Designing a nanobody against the archaeal protein Alba

A phenylalanine at the end of a helix was the landmark of our site, with aromatic side chains from a nanobody gathered around it. It belonged to the target, the DNA/RNA-binding protein Alba from Candidatus Woesearchaeota. All structures and binding outcomes here were computed, and would need experiments to confirm them.

The target sequence was: MQGNLFVGTKPVMNYVTGLVMQLTTKGATTVTVKARGKFISKAVDIAEVATKRFLQGQAKISDITTNSESFKNADGKDVTVSTITITVSKI

The starting nanobody was: QWQLVESGGGLVQAGGSLRLSCTASGFTISNFYMGWYRQTAGNEREWVAFITPGGKTFYADSVKGRFTISRDNAKNTVYLQMNSLKPEDTAVYYCAAFNLEGNIIDPLKEYWGQGTPVTVSS

Co-folded model of the target and the binder:
């Protein structure tokens, strides 16, 4: 089972507990943590805190990929942003 | 000075029960994520259970259904009730407290106890 977690403006710990819930209660063996632009550093923080602090010995970061996405913003202007996908796996 | 003090460890027969306590001084646990971890010789420390400030609980697969984490904020204490103990549960058990304010990772407030040994004999 694979879970997903999309990073936005909520506190880091809300995302960490959501990640933990998917891995422990909902039976996911992997969860992808996804973020765009300014939220990329937060996604790294979430994954690191979850695997290195909270779930020591129980989960790891197994993959990291990056990409670019283009879209029109609210003003109709073309914007290109970097994206990250971090895969957290049960050990 | 901050301190977490574990107690309640000891020697118990397989199938038995123990209740670990962890009492904080120098800070209040009400806004902290509280966890129990365990470590055997030669191995990395592993997560066992944690409880959110709001009381939501999570468990490692190896202890689900046998262990229960709880908190009593009025006593500034967190507990681990360990039932149906197995020799594999033999370890030093550590209490930990984590507080992450907003989106700031460093400095994470992270407090650890000194550990309480648990031995489960067959």
């Amino acid at each position: 089972m694979q879970g997903n977690l999309f990073v936005g403006t909520k506190p880091v710990m809300n995302y960490v507990t959501g990640l933990v819930m998917q891995l422990t209660t909902k039976g996911a063996t992997t969860v992808t943590v996804k973020a765009r632009g300014k939220f990329i550093s937060k996604a790294v923080d979430i994954a690191e805190v979850a695997t290195k602090r909270f779930l020591q010995g129980q989960a790891k970061i197994s993959d990291i990929t990056t990409n670019s996405e283009s879209f029109k913003n609210a003003d109709g202007k073309d914007v290109t942003v970097s994206t990250i996908t971090i895969t957290v796996s049960k050990i | 000075q901050w301190q977490l003090v574990e107690s309640g460890g000891g020697l118990v027969q397989a199938g038995g029960s123990l209740r670990l306590s962890c009492t904080a001084s120098g800070f209040t646990i009400s806004n902290f994520y509280m966890g129990w971890y365990r470590q055997t010789a030669g191995n990395e420390r592993e997560w066992v259970a944690f409880i959110t400030p709001g009381g939501k609980t999570f468990y490692a697969d190896s202890v689900k259904g046998r262990f229960t984490i709880s908190r009593d904020n009025a006593k500034n204490t967190v507990y681990l009730q360990m039932n149906s103990l197995k020799p594999e549960d033999t370890a030093v058990y550590y209490c930990a407290a984590f507080n992450l304010e907003g989106n700031i990772i460093d400095p994470l407030k992270e407090y650890w106890g000194q550990g309480t040994p648990v031995t489960v004999s067959s």

Residues were numbered sequentially along each chain, with no antibody scheme. That phenylalanine was Alba's F54, surrounded by the binder's Y33, Y37, W47, F50 and F98. Nearby, binder F58 lay against Alba's V20 and M21, while the CDR3 loop reached Alba's V12, M13, K42, D45, V49 and R53. A script chose substitutions in the binder, and each mutant was built on the best design so far and compared with it.

1. The first mutant carried Y to I at position 33 and T to L at position 52, and it scored far below the starting design. In CDR1, Y33 had rested on Alba's M13 and F54, whereas T52 in CDR2 had only grazed target T17. No reliable pose emerged, so the loss of the ring was a plausible but unproven cause.

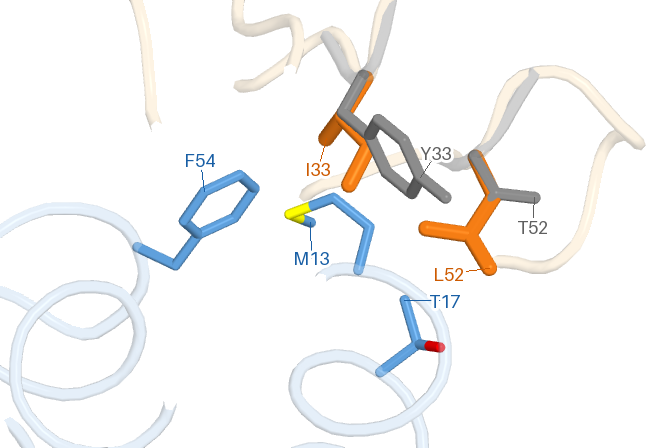
Y to I at position 33 and T to L at position 52 on the earlier pose, with old side chains gray, new ones orange and target M13, T17 and F54 blue. Here and below, any dashes link polar atoms that lie close in one sampled model; the text follows the consensus of the predictions, so the two can differ.

2. With F to H at position 50 and Y to P at position 59, the design underperformed badly in silico. Within CDR2, F50 had covered target V20 and F54, and Y59 had brushed target T24. The mutant could not be placed with confidence. Histidine may have been too polar for that patch, or proline may have distorted the backbone.

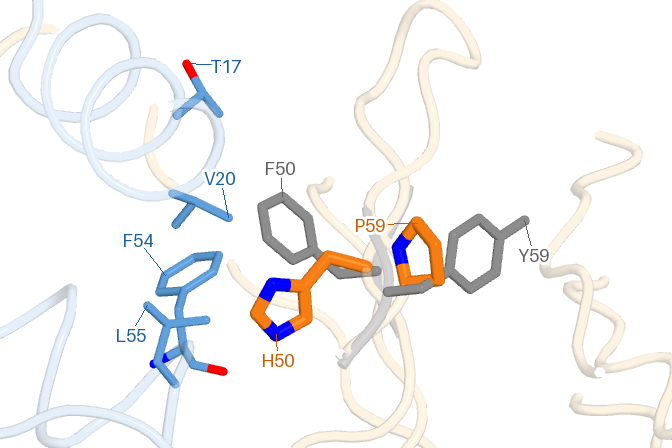
F to H at position 50 and Y to P at position 59 on the earlier pose, near target T17, V20, F54 and L55.

3. Next came N to D at position 31, K to L at position 56 and F to Y at position 98, which together scored far below the start. Position 31 made no steady contact, position 56 still met Alba's M21, and position 98 still met its F54. Elsewhere, though, binder R45 and W47 lost hydrogen bonds to target Q56 and Q58 respectively, and binder L100 left target V12, suggesting a shift across the interface.

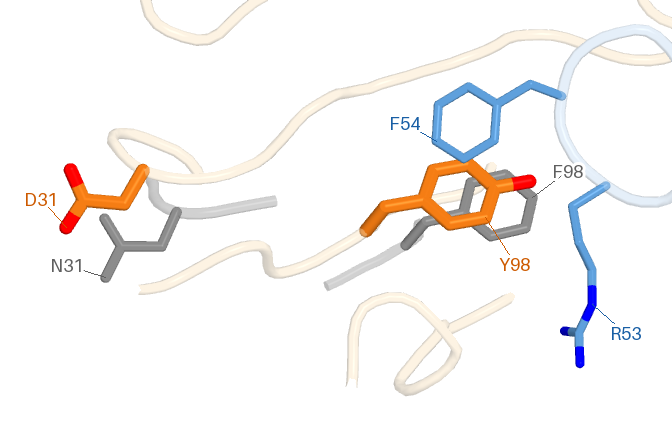
F to Y at position 98 and N to D at position 31, with target R53 and F54.

4. A CDR3 mutant combined L to M at position 100, N to D at position 103 and I to S at position 104. It outperformed the start in silico and became the best design so far. M100 kept the leucine's contacts with Alba's V12 and M13. D103 gave up the asparagine's hold on target V12, but turned a hydrogen bond with target K42 into a salt bridge. S104 now grazed target V12 and D45, and binder F98 gained contact with target R53. The charge pair offered an attractive explanation, although no substitution was tested alone.

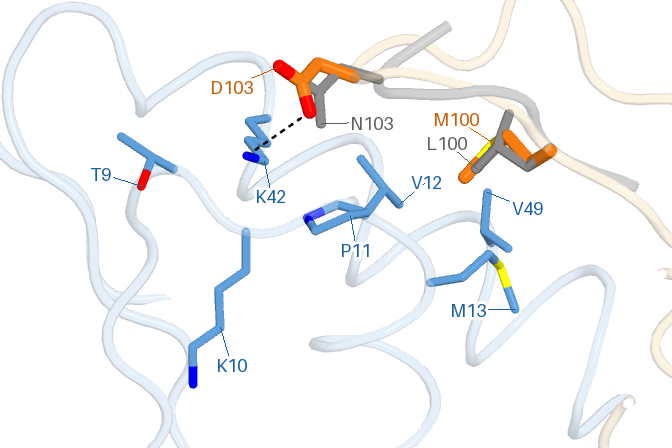
N to D at position 103 and L to M at position 100, with target residues including V12, M13 and K42.

5. On that new background, N to D at position 31 and F to Y at position 98 scored far below the best design so far. N31 had made no lasting contact, but F98 had lain against Alba's R53 and F54. The mutant had no dependable pose. One possibility was that tyrosine put a hydroxyl where it found no hydrogen-bonding partner.

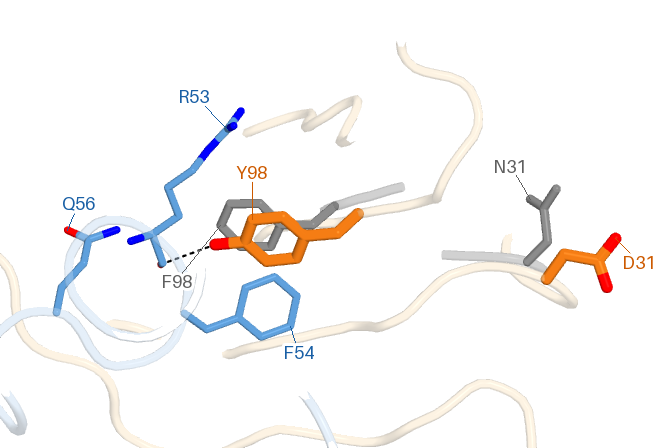
F to Y at position 98 and N to D at position 31, with target R53, F54 and Q56.

6. Y to W at position 33, F to V at position 98 and L to Y at position 108 underperformed by a wide margin in silico. Both original rings had touched Alba's F54, while L108 had just reached its R53. Enlarging one ring and removing the other may have spoiled the fit, but the predicted complex was too uncertain to tell.

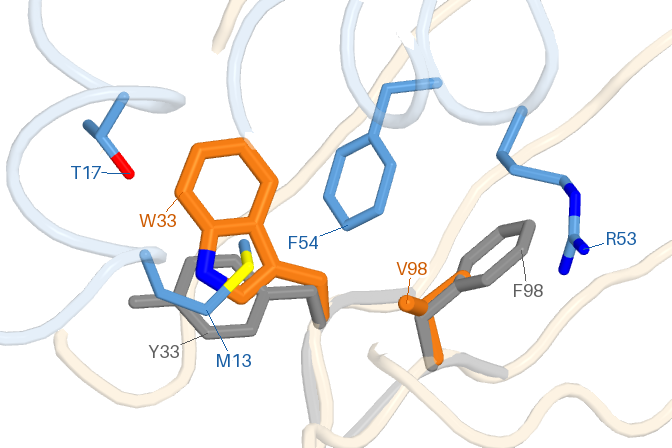
Y to W at position 33 and F to V at position 98 on the earlier pose, beside target M13, T17, R53 and F54.

7. Pairing F to L at position 58 with F to Y at position 98 gave a mutant that scored far below the best design so far. Leucine preserved the contacts with Alba's T17, V20 and M21. Y98, however, left target F54 and only skimmed R53. Binder Y33 also came off F54, and binder R45 and W47 lost hydrogen bonds to target Q56, which cast suspicion on the new tyrosine.

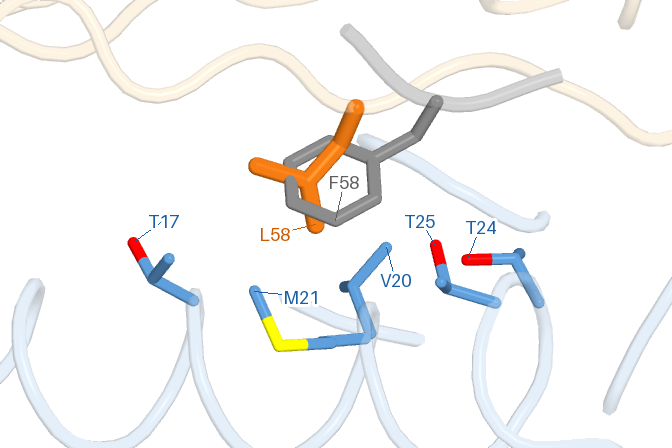
F to L at position 58, beside target T17, V20, M21 and T24.

8. This mutant took F to S at position 58, G to L at position 102 and D to N at position 103, and it underperformed in silico. Serine traded the ring's packing against Alba's T17, V20 and M21 for a hydrogen bond to its T24. Neither L102 nor N103 held a steady contact, so the salt bridge to target K42 disappeared, as did the bond from binder W47 to target Q58. The new hydrogen bond apparently could not repay those losses.

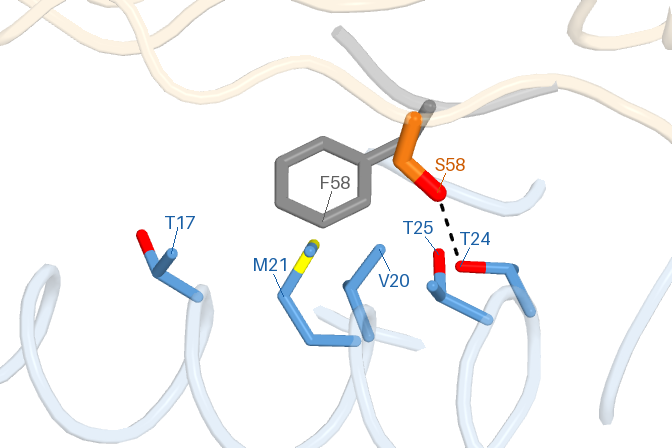
F to S at position 58, with target T17, V20, M21 and T24.

9. Together, F to L at position 98, D to T at position 103 and E to R at position 110 scored far below the best design so far. The two acids had paired with Alba's K42 and R53. The nanobody now adopted a different pose, with L98 against target I40, T66, S82 and I84, and R110 hydrogen-bonded to T66. Removing the acids and pointing an arginine at R53 may have disfavored the original site.

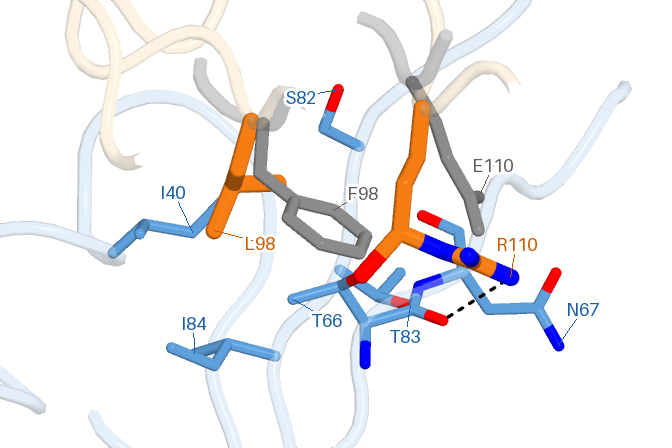
F to L at position 98 and E to R at position 110, with the old binder laid onto the new pose near target I40, T66, S82 and I84.

10. The combination of F to L at position 50, G to A at position 102 and S to K at position 104 underperformed heavily in silico. Again the pose changed. Where F50 had sat against Alba's F54, leucine only brushed that residue and T17. A102 grazed target K26, and K104 found no steady partner. The cause of the move could not be separated out.

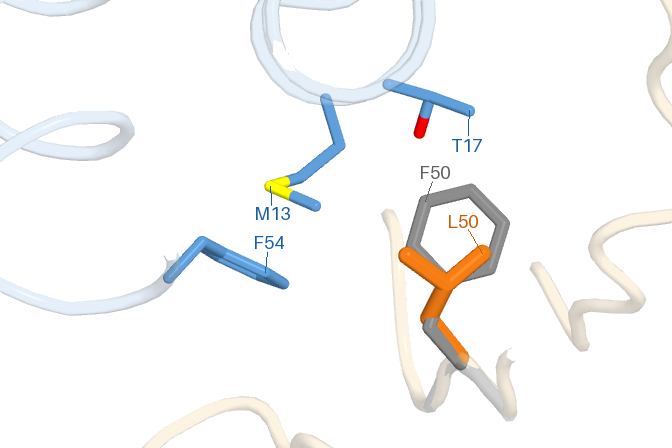
F to L at position 50, with the old binder laid onto the new pose near target M13, T17 and F54.

11. Y to F at position 33, I to L at position 105 and L to D at position 108 scored far below the best design so far. Y33 had contacted Alba's M13 and F54, I105 its D45 and V49, and L108, lightly, its R53. No trustworthy pose remained to show whether the new charge or one of the conservative substitutions was responsible.

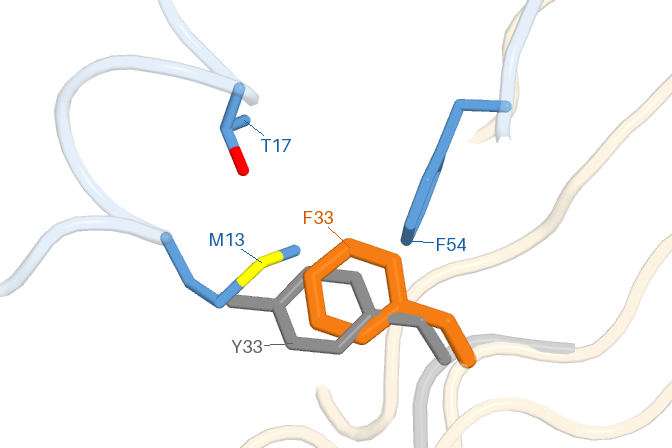
Y to F at position 33, beside target M13, T17 and F54.

12. With I to V at position 29 and F to Y at position 98, the mutant greatly underperformed in silico. I29 had made no steady contact, whereas F98 had rested on Alba's R53 and F54, and the new complex was poorly defined. Tyrosine at 98 had now fared badly with several different companions, making it the likelier cause.

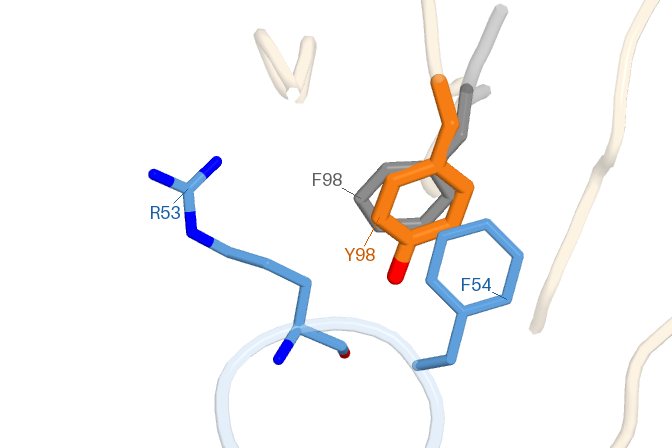
F to Y at position 98 on the earlier pose, beside target R53 and F54.

13. N to R at position 99 and E to P at position 101 scored about level with the best design so far, and were not kept. Neither CDR3 position engaged Alba steadily before or after, which perhaps explained why such large chemical changes mattered so little.

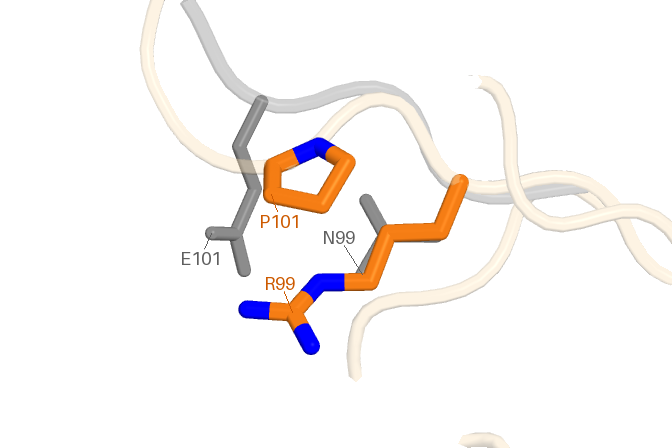
N to R at position 99 and E to P at position 101, with no target residue close enough to draw.

14. A mutant with Y to N at position 33 and F to N at position 58 underperformed severely in silico. The first ring had covered Alba's M13 and F54, and the second its T17, V20 and M21. Small polar amides were probably poor replacements on this largely hydrophobic surface, and no convincing pose was found.

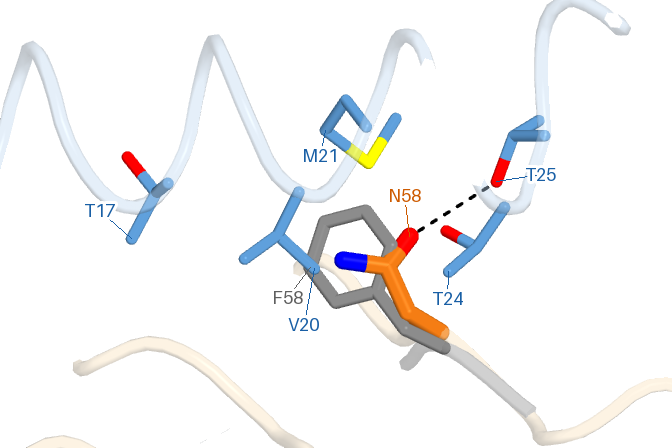
F to N at position 58, near target T17, V20, M21 and T24.

15. Y to R at position 33, along with L to D at position 108, scored far below the best design so far. Charges replaced a ring lying on Alba's M13 and F54 and a leucine at the edge of its R53. We might have imagined the aspartate pairing with R53, but there was no reliable pose to support that idea.

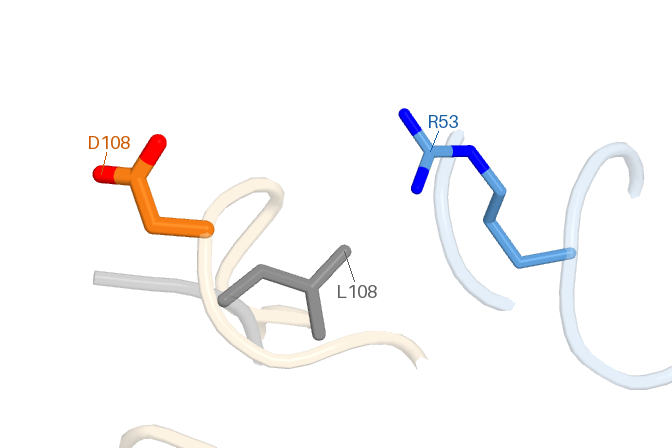
L to D at position 108 on the earlier pose, beside target R53.

16. After G to M at position 102 and S to L at position 104, the design underperformed in silico. Glycine had skimmed Alba's P11 and V12, and methionine instead settled against its D45 and V49. L104 lost the serine's light contacts, and binder F98 came away from target R53. The added bulk may have rearranged CDR3 at a cost greater than its benefit.

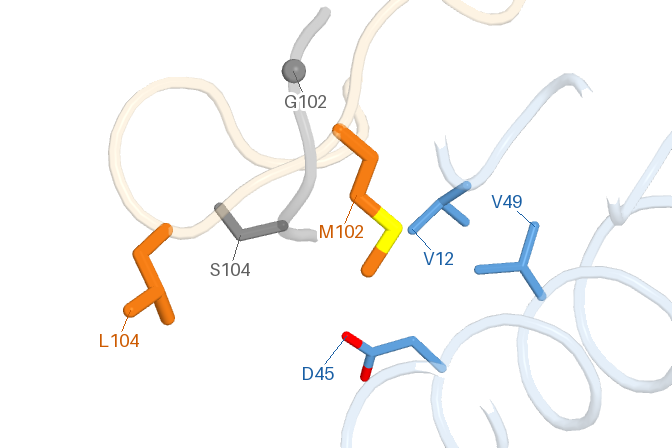
G to M at position 102 and S to L at position 104, with the old binder laid onto the new pose near target V12, D45 and V49.

17. G to S at position 54 and P to Y at position 107 scored above the best design so far, and both were carried forward. Neither position held a steady target contact before or after. Yet binder D103 gained packing and a hydrogen bond with Alba's V12, and the backbone of binder I105 bonded to target D45, while binder E110 lost its packing against target R53. The benefit was presumably indirect, perhaps through loop shape.

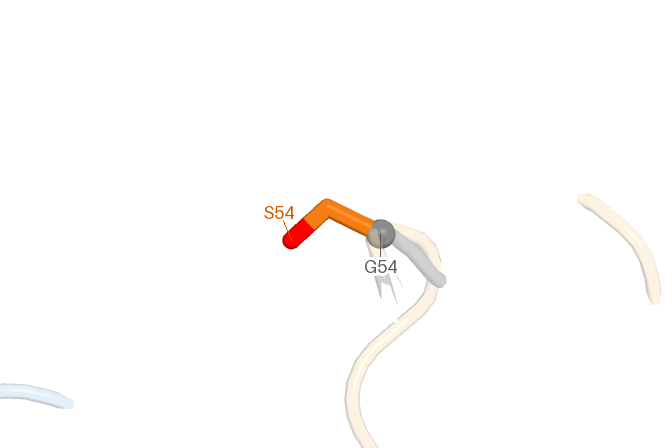
G to S at position 54, with no target residue within drawing range.

18. Y to F at position 33, F to Y at position 50 and F to Y at position 58 underperformed sharply in silico. Each ring kept its partners on Alba. Binder D103 lost its hydrogen bond to the backbone of target V12, and binder E110 regained packing on target R53. Those modest changes did not explain so large a drop.

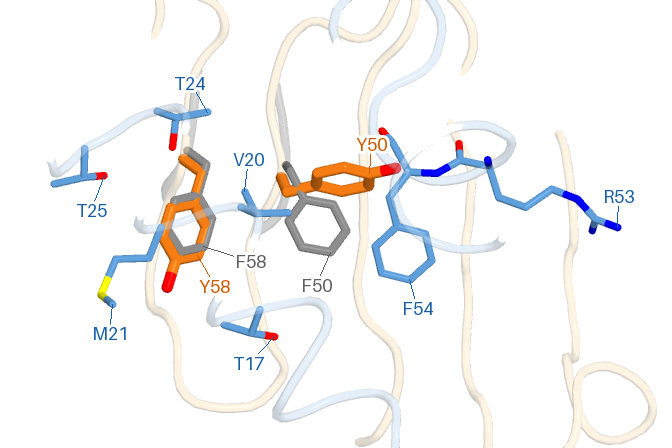
F to Y at positions 58 and 50, with target residues including T17, V20, M21 and F54.

19. A mutant bearing I to V at position 29 and N to R at position 99 outperformed the best design so far in silico and replaced it. Neither position touched Alba steadily, before or after. Binder Y33 gained a hydrogen bond to target T17 and binder L108 reached target V49, while binder D103 lost its packing on target V12. Each substitution had appeared earlier with another partner and brought no gain, so this apparently indirect benefit could be assigned to neither alone.

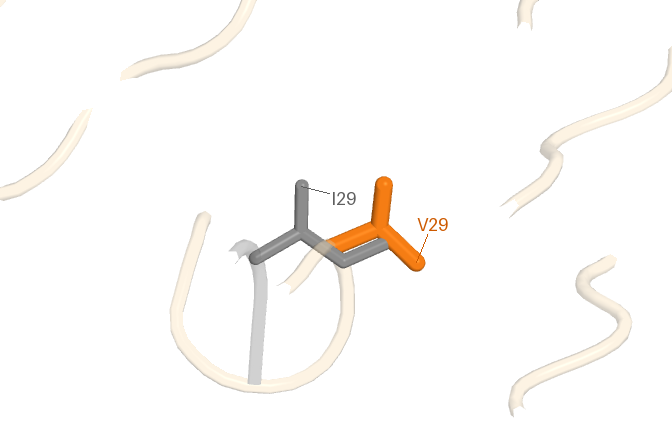
I to V at position 29, with no target residue near enough to show.

That mutant was the best overall, with a confidently predicted interface, and it scored far above the start. It carried the substitutions of mutants 4, 17 and 19, giving the binder V29, S54, R99, M100, D103, S104 and Y107.

Its sequence was: QWQLVESGGGLVQAGGSLRLSCTASGFTVSNFYMGWYRQTAGNEREWVAFITPSGKTFYADSVKGRFTISRDNAKNTVYLQMNSLKPEDTAVYYCAAFRMEGDSIDYLKEYWGQGTPVTVSS

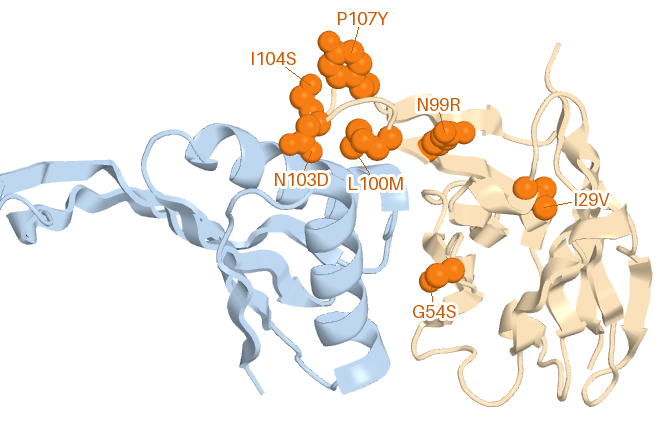
The whole final complex, with Alba pale blue, the nanobody pale orange and the side chains that differ from the start as orange spheres.

So what did this target want from a binder? The predictions favored an aromatic enclosure for Alba's F54, built from binder Y33, Y37, W47, F50 and F98, with F58 covering target T17, V20 and M21. The framework also contributed polar contacts that were never varied: binder Y37 to the backbone of target R53 and F54, R45 and W47 to target Q56, K64 to target T24, and D61 to target K90.

In CDR3, the predictions favored acids at positions 103 and 110, facing Alba's K42 and R53. They also favored hydrophobic side chains, with methionine at 100 against target V12 and M13, and isoleucine at 105 and leucine at 108 against target V49. Further gains came from loop positions with no steady contact of their own.

The clearest thing to avoid was tyrosine at binder position 98. More broadly, every mutant that altered binder Y33, F50, F58 or F98, replaced G102 or removed those CDR3 acids underperformed in silico, although substitutions always came in groups. What the predictions favored was keeping the aromatic core intact, matching the charges at its rim and adjusting the loops around it.